The target is HapK, a REDY-like protein from Pseudomonadota; the sequence here may be one domain of it.

Target sequence: MTTVIVLFNLKPGVSVADYERFARETDLPIVNKLPSVNHFEVLRSTGLLGGGNAPFQYIEILRLKSLEALGNDVSSDTMKRVAAEFRKLADNPQFILTESVGAQQ

Starting minibinder, 89 residues: SSALFRRLQRRARRLEAELAEAIEEAEEAEDDEEQDELLFPLEMQQMIVADAKRRANYYYARGNDAGLRRIERILRQVGRIFERLLASQ

Co-folded model of the target and the binder:
Amino acid sequence: MTTVIVLFNLKPGVSVADYERFARETDLPIVNKLPSVNHFEVLRSTGLLGGGNAPFQYIEILRLKSLEALGNDVSSDTMKRVAAEFRKLADNPQFILTESVGAQQ
Amino acid sequence: SSALFRRLQRRARRLEAELAEAIEEAEEAEDDEEQDELLFPLEMQQMIVADAKRRANYYYARGNDAGLRRIERILRQVGRIFERLLASQ
Repeated sequence: MTTVIVLFNLKPGVSVADYERFARETDLPIVNKLPSVNHFEVLRSTGLLGGGNAPFQYIEILRLKSLEALGNDVSSDTMKRVAAEFRKLADNPQFILTESVGAQQ
Repeated sequence: SSALFRRLQRRARRLEAELAEAIEEAEEAEDDEEQDELLFPLEMQQMIVADAKRRANYYYARGNDAGLRRIERILRQVGRIFERLLASQ
């Protein structure tokens, strides 16, 4: 089981409302139905615990059966268009591959 | 086995080179929509190859040939998906 963390800010000129509409209506429903995806969640940062701005506006958590299974699922025309729309909205998103430290794997 | 591991590494290196070339070519596309649609699936395959190489090192260090054979299947799948992505253009 692999977890991918995606960190990003919105591109200049992209509104929170427009991005979150895409997330709720397109990204979340489609990605959560992929065979490779156990769970997909989009989180909006609300600031640092001690005050001040978080380093990223959005965090995505993608829990996968495996990375290679996701690679197969995202080669479809539908996922190409979903991913292309995401790229128009997100500013240089960072995709981080992770493994559980607690030996849940 | 050492032979299986070396074969996997050669396949991974070939895939990395081919994917890097395809990504560079996709970055030169004049149409932003075409560029966006090509880059994501190719970059995903790049990440899969990098992860496969890391996992292969782990399995080889522990003598786990079953793990290495799984990595070989993953790399073969990357190759098939890559060819499909190129043919779709």

The site on HapK is mostly helical, running from L67 to R87, with strand residues F95 and L97 and loop residue E99 alongside. It mixes hydrophobic side chains with acidic E68 and E99 and basic K80, R81 and R87. The binder meets it with its second and third helices, and every substitution below is in the binder. All structures and outcomes are computed predictions, not measurements.

## Step 1: E37->F

Binder E37, on helix 2, packs against target K80. The complex bearing E37->F is likely looser than with the running best, the starting design. The ring lies against target K80 and R81, but binder S88 loses its hydrogen bond to K80. An aromatic group may suit this charged edge poorly.

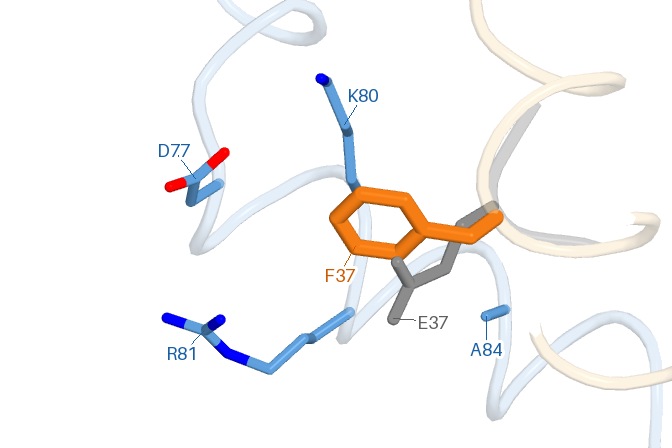
E37->F near target K80, R81 and A84, with the old side chain gray, the new one orange and target residues blue. Each close-up shows one of several predicted models, with close polar atoms joined by dashes; the text counts only contacts that most of the models share.

## Step 2: R54->F

Binder R54, on helix 2, forms a salt bridge with target E99. Versus the running best, the R54->F variant is probably the weaker binder. Phenylalanine finds no lasting contact, so the charge pair seems to be given up for nothing.

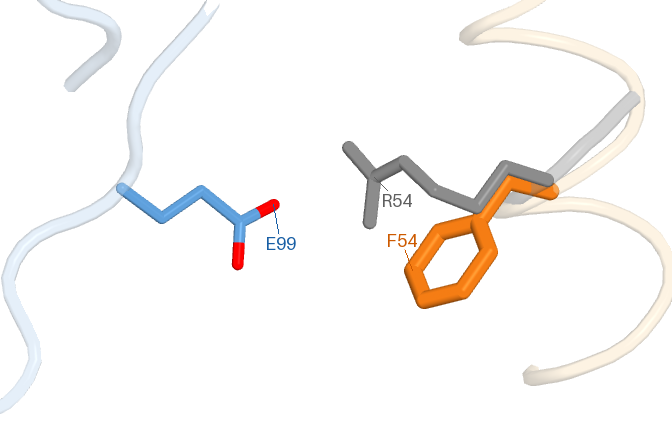
R54->F near target E99.

## Step 3: Q45->W

Binder Q45, on helix 2, hydrogen-bonds to the backbone of target G71. Were the binder to take on Q45->W, the predicted result would be a large loss of binding. Tryptophan rests on target L67 and G71, and the pose shifts: binder F40 and M44 both leave target V74 and pick up other contacts. Glycine lets a partner helix approach closely, and the indole is probably too bulky for that spacing.

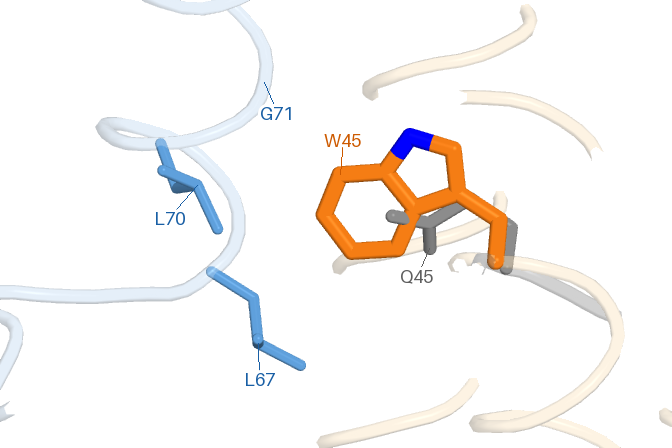
Q45->W near target L67, L70 and G71, with the old binder laid onto the new pose.

## Step 4: I81->N

Binder I81, on helix 3, packs against target N72. It seems that I81->N is inconsequential for predicted binding, and it is not kept. Asparagine hydrogen-bonds to target N72, while binder Q77 trades its bond to the target E68 backbone for packing on N72. The position appears to accept either polar or nonpolar contact.

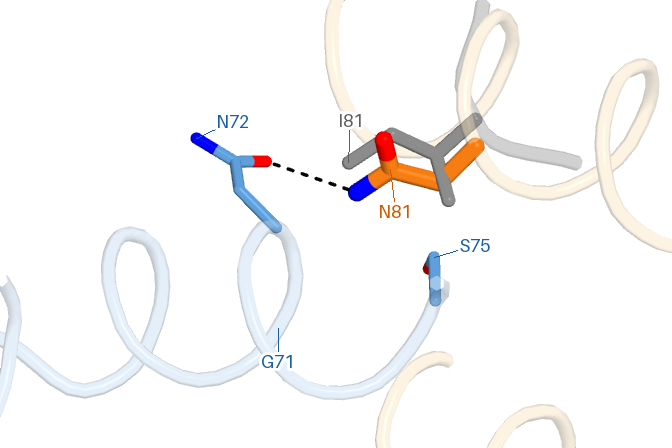
I81->N near target G71, N72 and S75.

## Step 5: M44->S

Binder M44, on helix 2, sits against target L70 and V74. The complex bearing M44->S is likely looser than with the running best. Serine only grazes V74 and is presumably too short and polar to cover this hydrophobic patch.

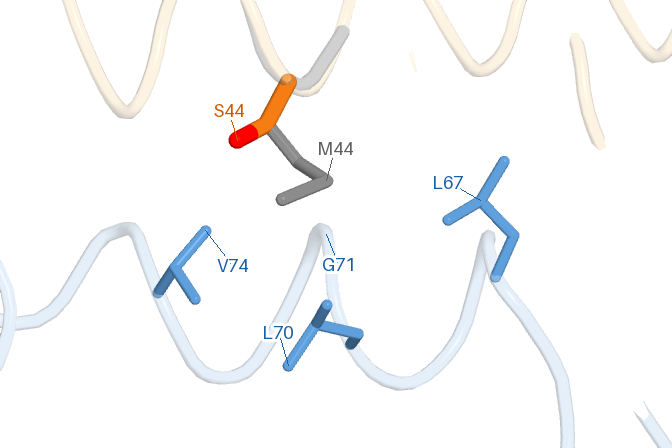
M44->S near target L67, L70, G71 and V74.

## Step 6: R54->E and Q77->N

Binder R54 pairs with target E99, and binder Q77, on helix 3, hydrogen-bonds to the target E68 backbone. Versus the running best, the double variant is probably the weaker binder. E54 makes no stable contact, and the shorter N77 bonds to target N72 instead. Losing the salt bridge would fit step 2, but either substitution could be responsible.

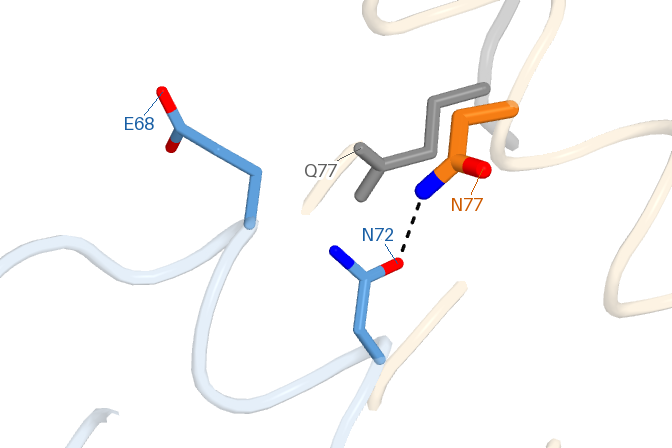
Q77->N near target E68 and N72.

## Step 7: E43->Q

Binder E43, on helix 2, forms a salt bridge with target R87. Were the binder to take on E43->Q, the expected result would be an improvement in binding, so this becomes the running best. Glutamine has no persistent target contact. Elsewhere, binder E37 gains packing on target R81 and binder L85 on target S75, binder D36 loses packing on target A84 and R87, and binder D51 no longer sits close to the like-charged target E68. The benefit may come from these adjustments, since the lost salt bridge does not explain it.

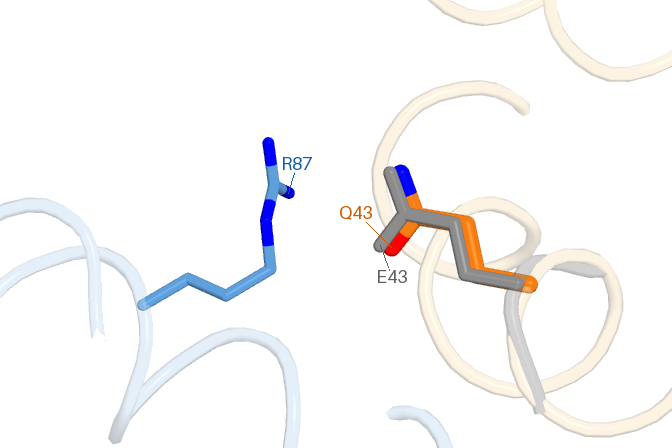
E43->Q near target R87.

## Step 8: Q77->M

Binder Q77 hydrogen-bonds to the target E68 backbone. It seems that Q77->M, placed in the running best, is unfavorable to predicted binding. Methionine packs on E68 but cannot donate that bond, a plausible cost. Binder D51 also comes close to the target E68 charge again.

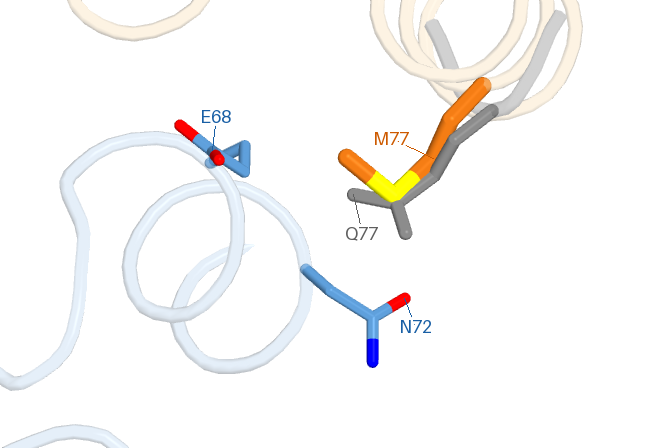
Q77->M near target E68 and N72.

## Step 9: D51->A

Binder D51, on helix 2, now only brushes target L67. The complex bearing D51->A is likely looser than with the running best. Alanine makes slight contact with target L67 and L97, and binder P41 loses its packing on target K80. Removing an acid near the target's glutamates might have seemed helpful, and the contacts offer no clear reason for the loss.

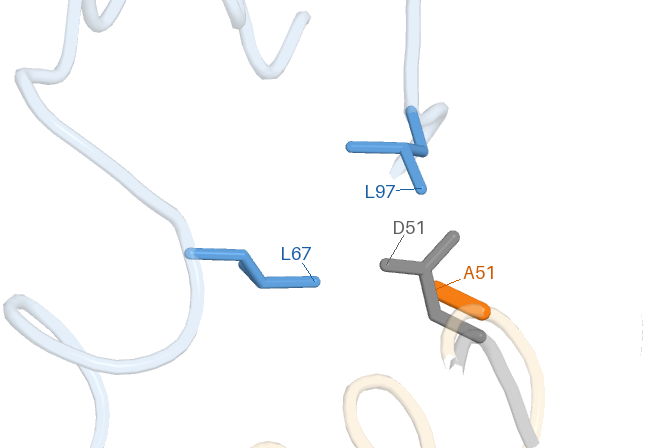
D51->A near target L67 and L97.

## Step 10: M47->R and S88->P

Binder M47, on helix 2, grazes target L67, and binder S88, at the end of helix 3, hydrogen-bonds to target K80. Versus the running best, this variant is probably a much weaker binder. R47 still only grazes L67, and P88 loses the bond. A charge beside hydrophobic surface and a helix-disrupting proline are both plausible causes, and this step cannot separate them.

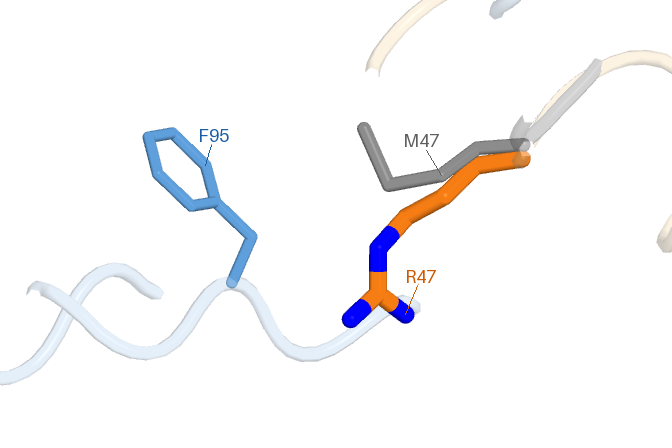
M47->R near target F95.

## Step 11: D36->E

Binder D36, on helix 2, engages target R87 through a salt bridge and a backbone hydrogen bond. Were the binder to take on D36->E, the predicted result would be essentially no change in binding, and the running best stands. The longer glutamate holds no steady contact, which suggests that this pairing with R87 contributes little.

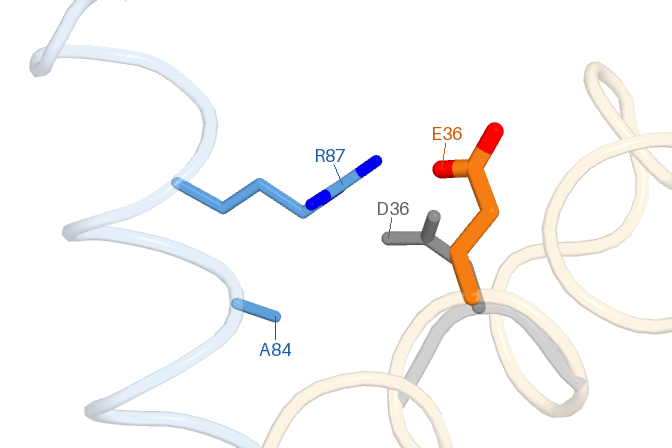
D36->E near target A84 and R87.

## Step 12: L39->I

Binder L39, on helix 2, packs against target R87. It seems that L39->I is favorable to predicted binding, and it joins E43->Q in the running best. Isoleucine packs on the same residue. Its branching may fit the arginine's aliphatic stem better, though the contacts show no difference.

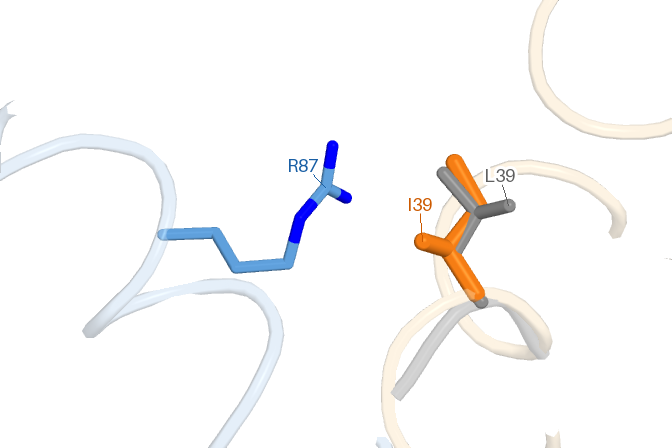
L39->I near target R87.

## Step 13: Q77->K and L85->S

On helix 3, binder Q77 bonds to the target E68 backbone and binder L85 packs on target S75. The complex bearing both substitutions is likely far looser than with the running best. K77 bonds to target N72, and S85 falls out of contact. Helix 2 suffers too, with binder E37, I39 and F40 losing their packing on target K80, R87 and F95, respectively. The two helices may seat as a unit, but neither substitution can be singled out.

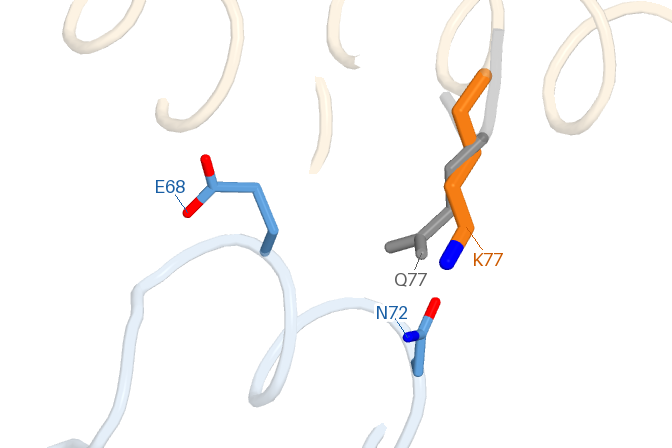
Q77->K near target E68 and N72.

## Step 14: E37->K

Binder E37 packs against target K80. Versus the running best, the E37->K variant is probably an equally good binder, and it is not kept. Lysine lies along target K80 and R81 despite their like charge. Taken with step 1, this suggests that a flexible, polar side chain matters more here than the sign of its charge.

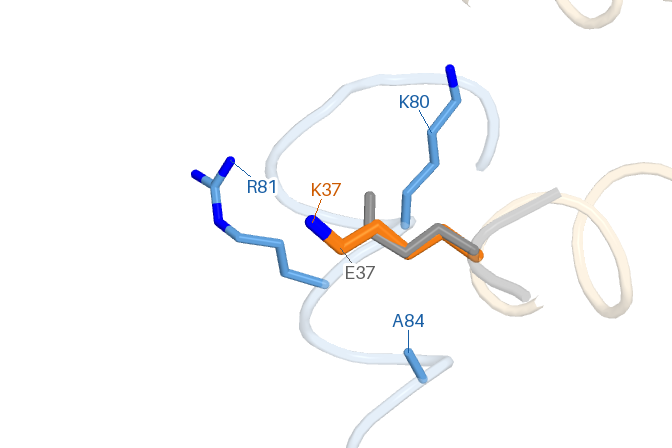
E37->K near target K80, R81 and A84.

## Step 15: I48->V and Y58->R

On helix 2, binder I48 packs on target L67 and E68, while binder Y58 has no regular contact. Were the binder to take on both substitutions, the predicted result would be an improvement in binding, and both enter the running best. V48 keeps the same partners with less bulk, and R58 forms a salt bridge with target E99. That charge pair is an appealing explanation, but the valine may also contribute.

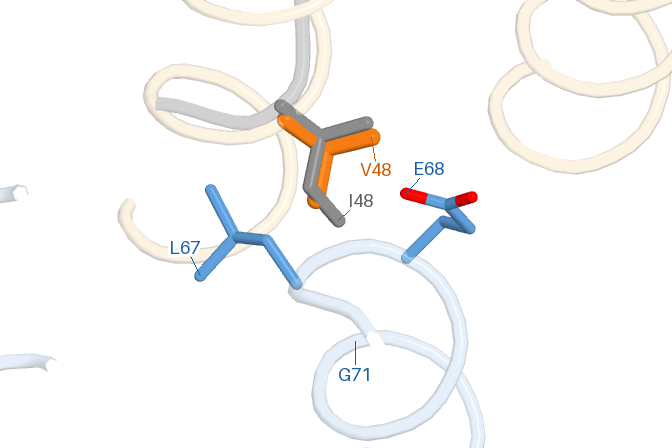
I48->V near target L67, E68 and G71.

## Step 16: R76->A

Binder R76, on helix 3, has no consistent contact with the target. It seems that R76->A is inconsequential for predicted binding, and it is not carried forward. Alanine makes no contact either, as expected of a position away from the interface.

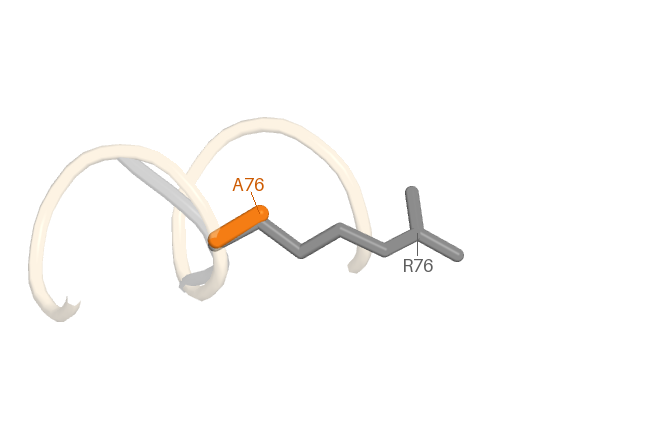
R76->A, with no target residue close enough to be drawn.

## The resulting design

The best design overall comes from step 15 and carries L39->I, E43->Q, I48->V and Y58->R. It is predicted to bind far better than the start, with a confidently modelled interface.

Final sequence: SSALFRRLQRRARRLEAELAEAIEEAEEAEDDEEQDELIFPLQMQQMVVADAKRRANRYYARGNDAGLRRIERILRQVGRIFERLLASQ

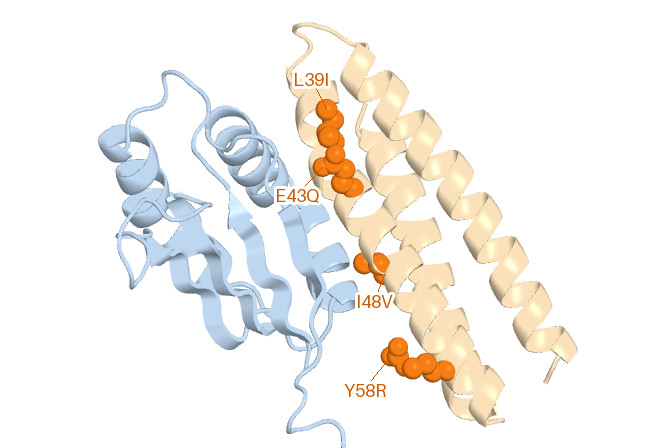
The final complex, with the target pale blue, the binder pale orange and side chains that differ from the start as orange spheres.

## What HapK wants from a binder

The predictions favor a hydrophobic center on binder helix 2: F40 against target V74, A83 and F95, M44 against target L70 and V74, M47 against target F95, and V48 against target L67 and E68. Of these, only position 44 is tested alone, and it appears to need a sizable nonpolar side chain. At the edge, binder position 39 favors isoleucine over leucine against target R87.

Around that center, they favor glutamines at binder 45 and 77, which reach the target backbone at G71 and E68, and arginines facing the target's acids. In the final model, binder R55 pairs with target E68 and binder R58 with target E99, the partner that R54 has at the start. Acids facing target R87 look less important: neutral glutamine is preferred at binder 43, and the salt bridge from binder 36 seems dispensable. Binder positions 76 and 81 tolerate the alternatives tried, and 37 accepts either charge.

The predictions argue against bulk opposite target G71, a small polar residue at binder 44, phenylalanine at 37 or 54, methionine at 77 and alanine at 51. Binder L85 on target S75 and binder S88 on target K80 are also worth preserving, although their replacements fared badly only in combination with other substitutions.